How does a binder grip a surface made mostly of loops, where a bulky tryptophan lies among charged side chains and open backbone groups? It has to cover the greasy parts while compensating the polar ones for the water they lose. That is the problem posed by this site on a bacterial thioredoxin domain-containing protein. None of the binders here has been made or tested, and all structures and binding effects are predictions.

The target sequence, which may be one domain of the protein: MNAPYETAQPSRAELDALRGPTLVEFGTNWCGICKAAQPLIGEALAEAPTLRHLKVEDGSGRPLGRSFGVKLWPTLIFLRDGREIARLVRPDSAAAIRDQLAQLGGGAA

The starting binder, a nanobody: QLQLVESGGGLVQAGGSMRLSCAASRNIIDYVMGWHRQAPGKQRELVAKIYRTETRFADSVKGRFTISRDNTKNTVYLQMNSLKVEDTAVYYCAANLVNRAEIYWGQGTQVTVSS

Predicted complex (target, then binder):
Amino acid sequence: MNAPYETAQPSRAELDALRGPTLVEFGTNWCGICKAAQPLIGEALAEAPTLRHLKVEDGSGRPLGRSFGVKLWPTLIFLRDGREIARLVRPDSAAAIRDQLAQLGGGAA
Amino acid sequence: QLQLVESGGGLVQAGGSMRLSCAASRNIIDYVMGWHRQAPGKQRELVAKIYRTETRFADSVKGRFTISRDNTKNTVYLQMNSLKVEDTAVYYCAANLVNRAEIYWGQGTQVTVSS
Repeated sequence: MNAPYETAQPSRAELDALRGPTLVEFGTNWCGICKAAQPLIGEALAEAPTLRHLKVEDGSGRPLGRSFGVKLWPTLIFLRDGREIARLVRPDSAAAIRDQLAQLGGGAA
Repeated sequence: QLQLVESGGGLVQAGGSMRLSCAASRNIIDYVMGWHRQAPGKQRELVAKIYRTETRFADSVKGRFTISRDNTKNTVYLQMNSLKVEDTAVYYCAANLVNRAEIYWGQGTQVTVSS
């Protein structure tokens, strides 16, 4: 459930071209707040097992997070057809995440 | 507000060693501290970073460079061994709080490796 944030990352153009719902999660493997959020994210995503979920490491020299203006970790970006429809900064409940997944239309039905 | 000052750069022959220091203006225990470098005409790239006891290195320097910190002196060190001409660059100290994306940068120190 708690896959690491990956150093490999898509370009912004690749994300903009994606179809359907995508969750992009920005953070770091050393971030305590990121670690604390993982159970909440995992709980929310348990009902959306086919959702495209990209865990991308952010930081200095990392252009993708900068292109989204990420300032605090973790930040969850909810994309539909490559367009951001919502974001959650430092989510503190699985319910808040599930509400956003429902708006994507990719949540548990 | 965090200020970073690098020192220790200079000219060194290939195969040699050099140690860079980065002094911080305040306690660094909750910071990810790191070294980046920028060669002429290239983008700045990560060299090494450290948080508490965990370290990470660029593939190009693994096995040759080490990074360490002394929290009592608010200082981070980059020990560079087996230097190559390709290591020639301006080296920058960088820092961010472990849970925030804002990066503080030093002014840089030149490292020149001659053959």

Numbering runs sequentially along each chain and follows no antibody scheme. At the start, the binder surrounds target Trp30 with side chains from its three binding loops: Val32 in CDR1, Lys49, Tyr51 and Glu54 in CDR2, and Val98 in CDR3. CDR3 also pairs with the backbone of target Lys71 and Trp73, while the framework meets target Ser60. Each candidate is made from, and compared with, the best design so far, called the incumbent.

## Tyrosine at 49

Please excuse the basic question, but what does K49Y do to affinity for the target? It reduces predicted affinity, so the starting design remains the incumbent. Binder Lys49 lies against target Trp30 and forms a salt bridge with target Glu57. The candidate cannot be placed reliably, but a plausible cause is that tyrosine lacks lysine's pairing of a flexible chain with a positive tip.

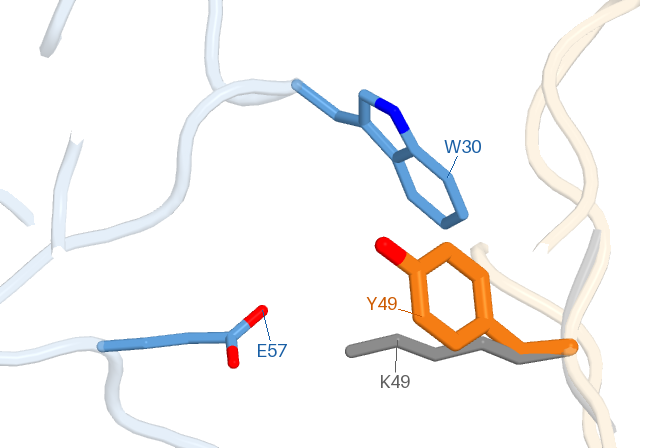
K49Y laid onto the earlier pose, with the old side chain gray, the new one orange, and target Trp30 and Glu57 blue. Here and below, any dashes link polar atoms that lie close in one sampled model; some don't hold up in repeat predictions, and the text doesn't count them.

## Aspartate at 102

Does E102D hurt binding? No, it is predicted to help, and this candidate becomes the incumbent. The CDR3 side chain keeps its negative charge and shortens by one carbon. Both versions only graze target Lys71, so the contacts do not explain the gain.

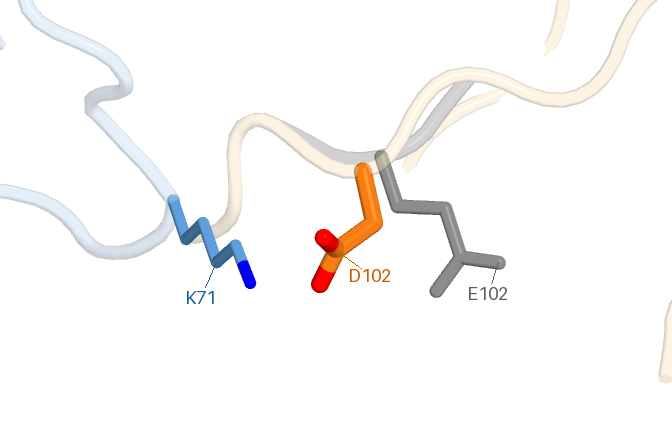
E102D beside target Lys71.

## Asparagine at 94

Will A94N let the binder engage the target more strongly? No, far less strongly in the prediction, and Ala94 stays. This alanine at the base of CDR3 just brushes target Ser60, and with asparagine no dependable binding arrangement emerges. A larger, polar group may disturb the footing of the loop.

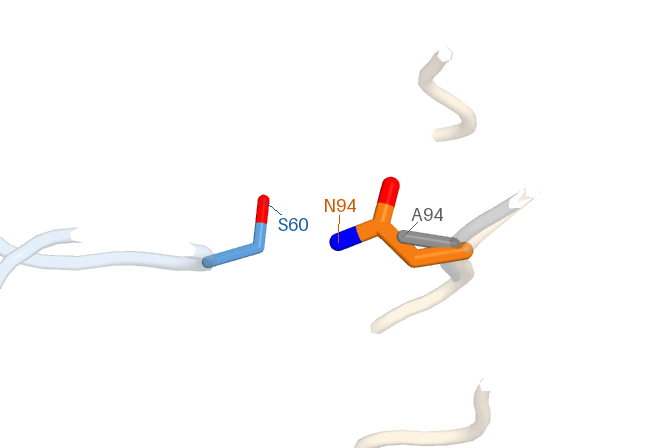
A94N laid onto the earlier pose, near target Ser60.

## Serine at 101

What does A101S do to affinity? It sharply reduces computed affinity and is dropped. In CDR3, Ala101 makes a backbone-to-backbone hydrogen bond with target Lys71 and nestles against both that residue and target Trp73. The serine candidate's placement is uncertain. Its hydroxyl may give up water in this spot without finding a new partner.

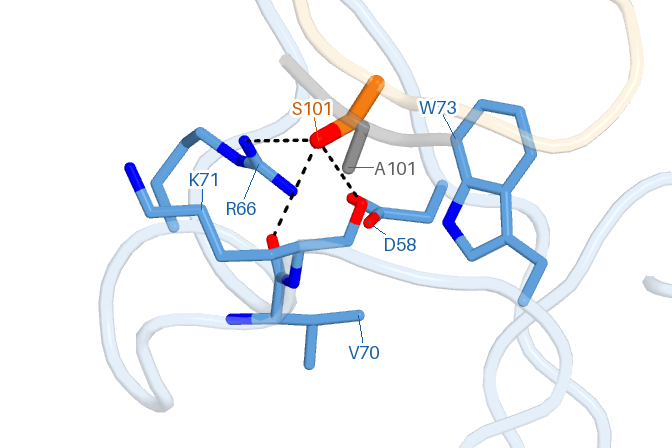
A101S among target Asp58, Arg66, Val70, Lys71 and Trp73.

## Positions 53, 54 and 103

Does T53S/E54S/I103D hurt binding? No, modelled binding improves, and all three substitutions join the incumbent. In CDR2, position 53 has no lasting target contact before or after, while Ser54 still touches target Trp30 but loses the hydrogen bond that glutamate makes to it. In CDR3, Asp103 rests on target Ser60, as isoleucine does.

Elsewhere, the hydrogen bond to target Ser60 passes from binder His36 to binder Asn96. Binder Trp105 gains contact with target Gly61, and binder Asn99 loses contact with target Cys31. Aspartate may suit the polar surroundings of Ser60, but no single substitution can take the credit.

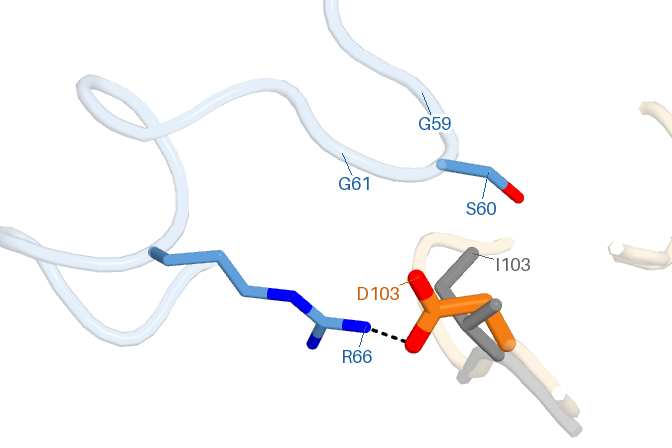
I103D near target Gly59, Ser60, Gly61 and Arg66.

## Leucine at 51

Will Y51L give a stronger hold on the target? No, the expected hold is far weaker, so Tyr51 stays. Its ring in CDR2 lies against target Trp30, whereas the leucine candidate finds no convincing placement. Leucine is hydrophobic but has no flat face or hydroxyl, suggesting that greasiness alone is insufficient.

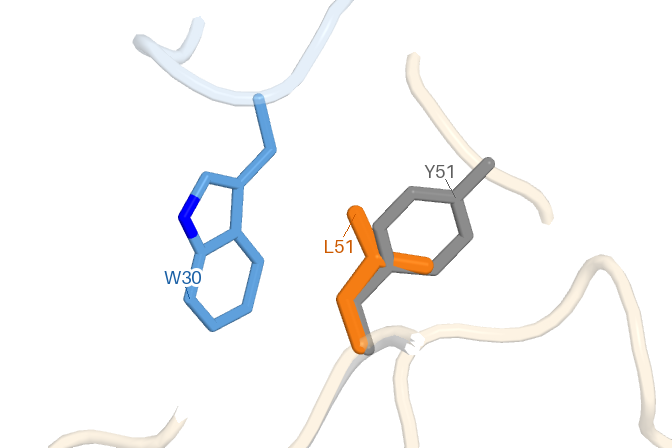
Y51L laid onto the earlier pose, beside target Trp30.

## Arginine at 51

What happens to affinity with Y51R? Predicted affinity falls steeply, and the incumbent stands. Binder Arg51 still touches target Trp30. Arginine can stack its charged end on an aromatic ring, but here that contact seems a poor replacement for tyrosine's, perhaps because partly burying a charge is costly.

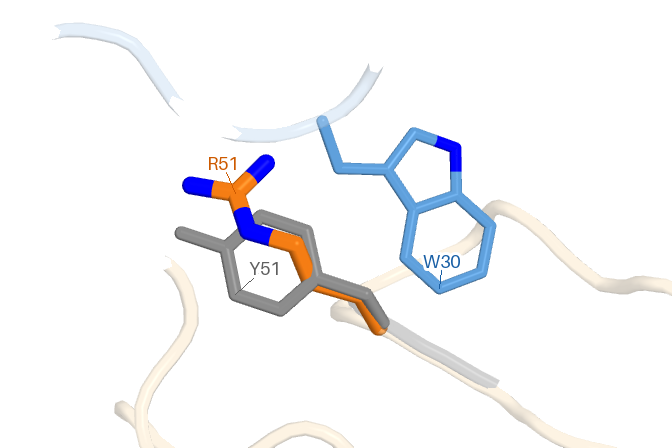
Y51R beside target Trp30.

## Tryptophan at 51

Does Y51W hurt binding? Yes, it badly hurts computed binding and is set aside. The new binder ring keeps the contact with target Trp30, so being aromatic is apparently not enough either. Tyrosine's particular size, shape or hydroxyl may matter.

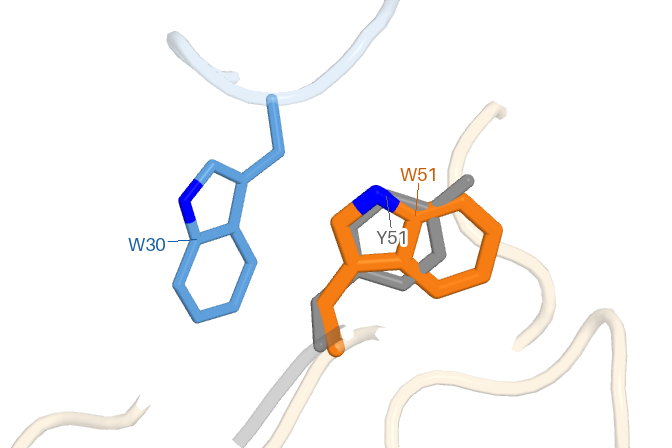
Y51W beside target Trp30.

## Positions 54, 101 and 103

Will S54I/A101I/D103E let the binder engage more strongly? No, it is predicted to engage about as strongly, and the incumbent is kept. The modelled pose, however, is different. Binder position 54 leaves target Trp30 for Pro49. Position 101 trades target Lys71 and Trp73, backbone hydrogen bond included, for the hydrophobic Pro10, Leu18 and Leu54. Position 103 moves from target Ser60 to a salt bridge with target Arg52. The tie therefore does not show that these side chains fit the original site.

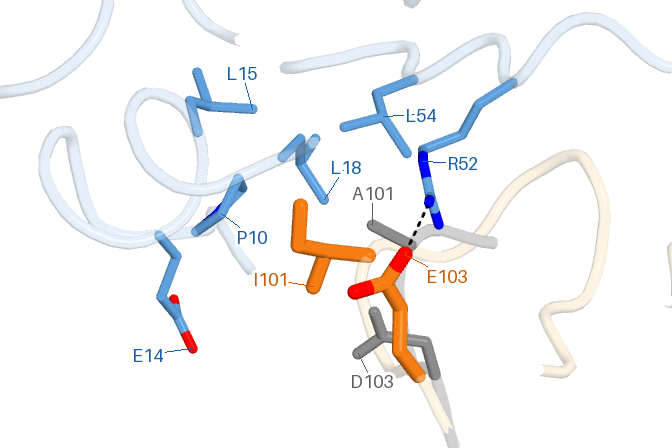
A101I and D103E, with the old binder laid onto the new pose, near target Pro10, Glu14, Leu15, Leu18, Arg52 and Leu54.

## Aspartate at 99

What does N99D do to affinity for the target? It raises predicted affinity, giving a new incumbent. In CDR3, Asn99 touches target Ile33 and uses its backbone to hydrogen-bond with target Arg90 and the backbone of target Trp73. Aspartate keeps all of this and adds a salt bridge to Arg90. Supplying a complementary charge with almost no change in shape probably explains the gain, even though binder Arg100 also comes close to the like-charged Arg90.

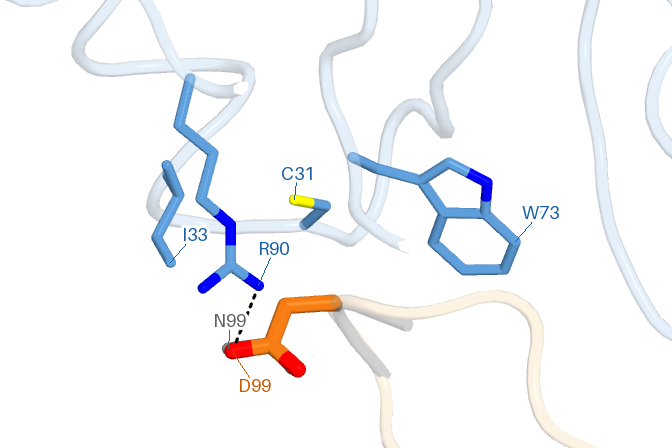
N99D among target Cys31, Ile33, Trp73 and Arg90.

## Serine at 56

Does R56S hurt binding? No, modelled binding is essentially unchanged, and the incumbent keeps Arg56. This CDR2 arginine forms a salt bridge with target Glu57, while serine touches target Trp30 instead. Either the bridge contributes little or the new contact may offset its loss.

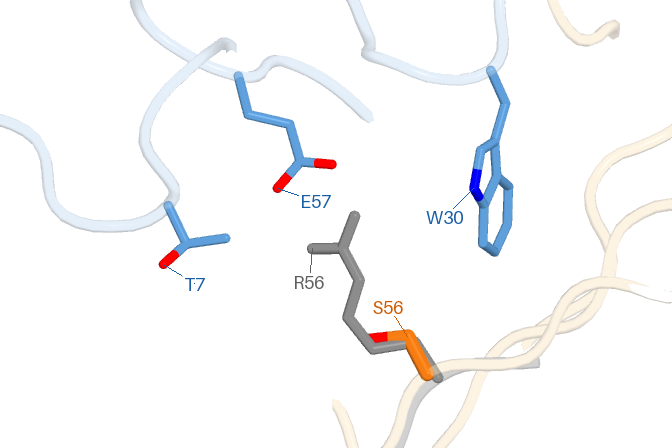
R56S near target Thr7, Trp30 and Glu57.

## Positions 100, 101 and 103

Will R100Q/A101R/D103L strengthen the interaction? No, it is predicted to be much weaker, and none of these CDR3 substitutions is kept. Gln100 retains contact with target Leu72 and removes the like charge near target Arg90, while Leu103 still meets target Ser60. Arg101 keeps alanine's contacts and reaches farther across the target, forming a salt bridge with Asp58 and hydrogen bonds to the backbone of Gly59 and Arg62, but also approaching the positive Arg66.

Meanwhile, binder Lys49 loses its bridge to target Glu57, and binder His36 and Asn96 lose their interactions with target Ser60. These losses and the new repulsion may outweigh the additions, though the blame cannot be assigned to one substitution.

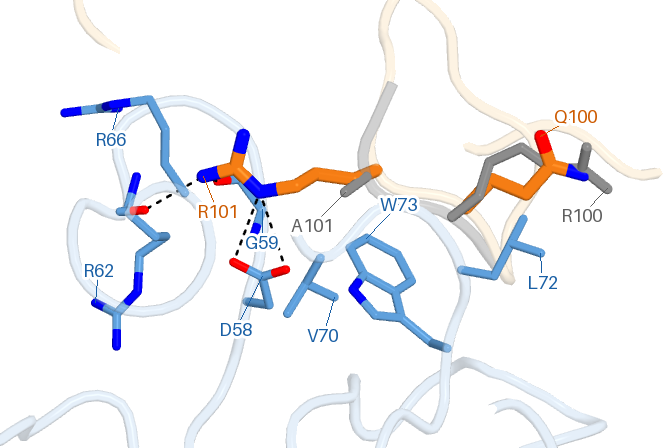
A101R and R100Q with target Asp58, Gly59, Arg62, Arg66, Val70, Leu72 and Trp73.

## Isoleucine at 51

How does Y51I affect affinity? It greatly reduces computed affinity and is discarded. Isoleucine itself touches target Trp30, but binder Lys49 and Ser54 no longer do. The branched side chain may unsettle the way CDR2 gathers around that ring.

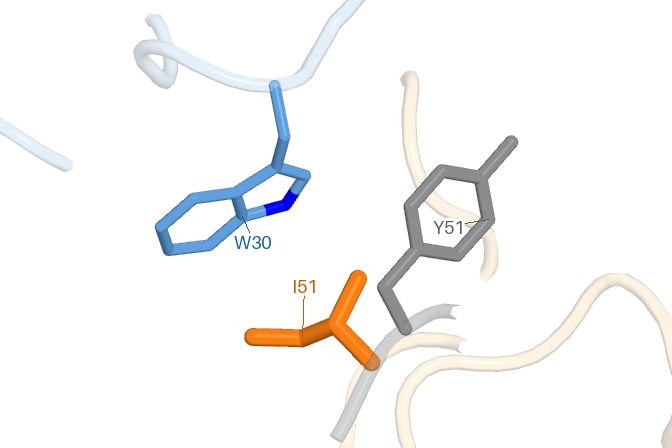
Y51I beside target Trp30.

## Asparagine at 51

Does Y51N hurt binding? Yes, predicted binding suffers, and tyrosine is retained. Binder Asn51 still contacts target Trp30, but its small, polar amide probably covers the ring less well than tyrosine does.

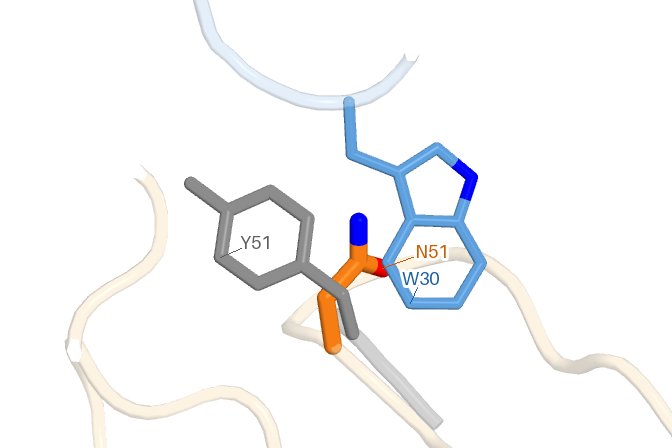
Y51N beside target Trp30.

## Methionine at 99

Will D99M let the binder engage the target more strongly? No, far less strongly as modelled, so Asp99 stays. The aspartate ties CDR3 to target Ile33, Trp73 and Arg90, while the methionine candidate has no trustworthy pose. Methionine cannot form the salt bridge, but neither can the asparagine that occupies this site in the starting design, so its longer, nonpolar chain may also fit poorly.

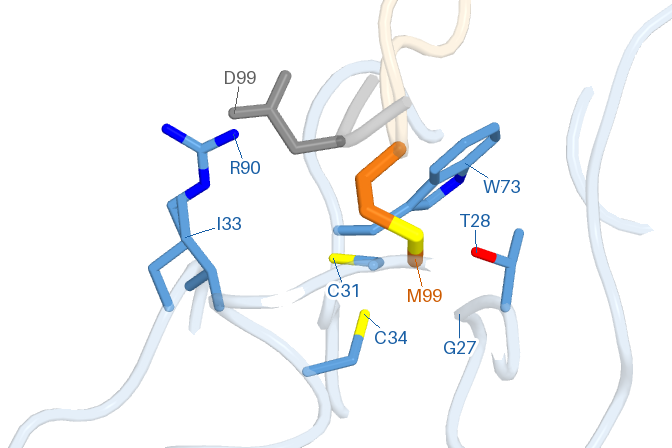
D99M laid onto the earlier pose, near target Thr28, Cys31, Ile33, Cys34, Trp73 and Arg90.

## Positions 50, 55 and 100

What does I50V/T55Y/R100W do to affinity? It lowers expected affinity by a wide margin, leaving the incumbent in place. CDR2 positions 50 and 55 only skim target Trp30 before and after. In CDR3, Trp100 keeps the contact with target Leu72 and removes the like charge near target Arg90. These contacts do not account for the loss, and the substitutions' effects cannot be separated.

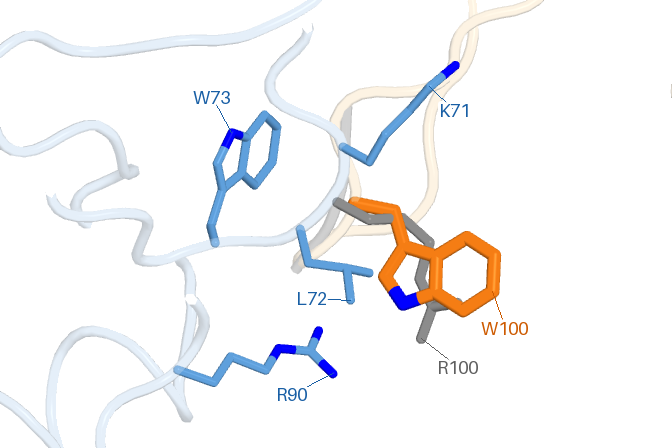
R100W near target Lys71, Leu72, Trp73 and Arg90.

## Leucine at 56

Does R56L harm binding? Yes, it weakens predicted binding and is not carried forward. Like serine at this binder position, leucine exchanges the salt bridge with target Glu57 for contact with target Trp30. Since serine is tolerated, the lost bridge alone is an unlikely cause. A bulky hydrophobic group may be unwelcome near the charged Glu57.

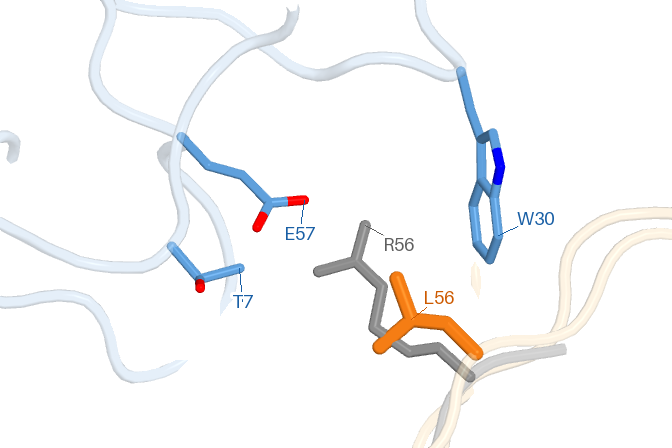
R56L near target Thr7, Trp30 and Glu57.

## Proline at 98

Will V98P let the binder engage more strongly? No, about as strongly in the prediction, so Val98 stays. Valine in CDR3 leans on target Trp30, whereas Pro98 makes a backbone hydrogen bond to target Thr28. One interaction may roughly compensate for the other.

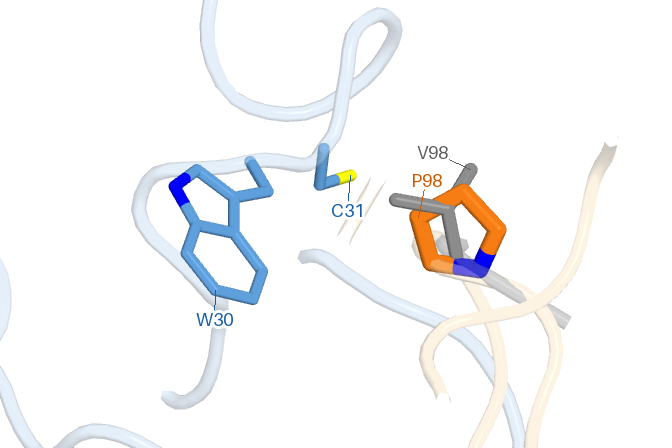
V98P beside target Trp30 and Cys31.

## What does this target want from a binder?

The best design overall carries T53S/E54S/N99D/E102D/I103D. It is predicted to bind far better than the start, and its modelled interface is moderately confident.

Its sequence: QLQLVESGGGLVQAGGSMRLSCAASRNIIDYVMGWHRQAPGKQRELVAKIYRSSTRFADSVKGRFTISRDNTKNTVYLQMNSLKVEDTAVYYCAANLVDRADDYWGQGTQVTVSS

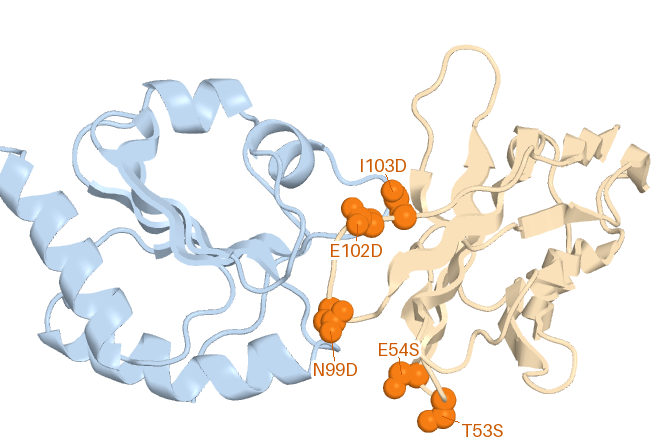
The whole final complex, with the target pale blue, the binder pale orange, and side chains that differ from the start as orange spheres.

The predictions favor a close fit around target Trp30, supplied by binder Val32, Lys49, Tyr51, Ser54 and Val98. Position 51 calls for tyrosine, with leucine, isoleucine, arginine, tryptophan and asparagine all faring worse. Position 49 does better with lysine, which also reaches target Glu57, than with tyrosine. There is more freedom at 98, where valine or proline serves, and at 56, which accepts arginine or serine but does worse with leucine.

In CDR3, the predictions favor backbone pairing with target Lys71 and Trp73, a short acidic side chain at 99 facing target Arg90, and small, nonpolar alanines at 94 and 101. Binder Arg100 rests on target Leu72, and aspartate is preferred to glutamate at 102 for reasons the contacts leave open. Binder His36, Asn96, Asp103 and Trp105 complete the interface around target Ser60, although their individual contributions are untested.

The changes to avoid in this pose are replacing Tyr51, adding polar bulk at 94 or 101, and putting a long nonpolar chain at 99. New contacts are expected to help only when they outweigh whatever they disturb elsewhere.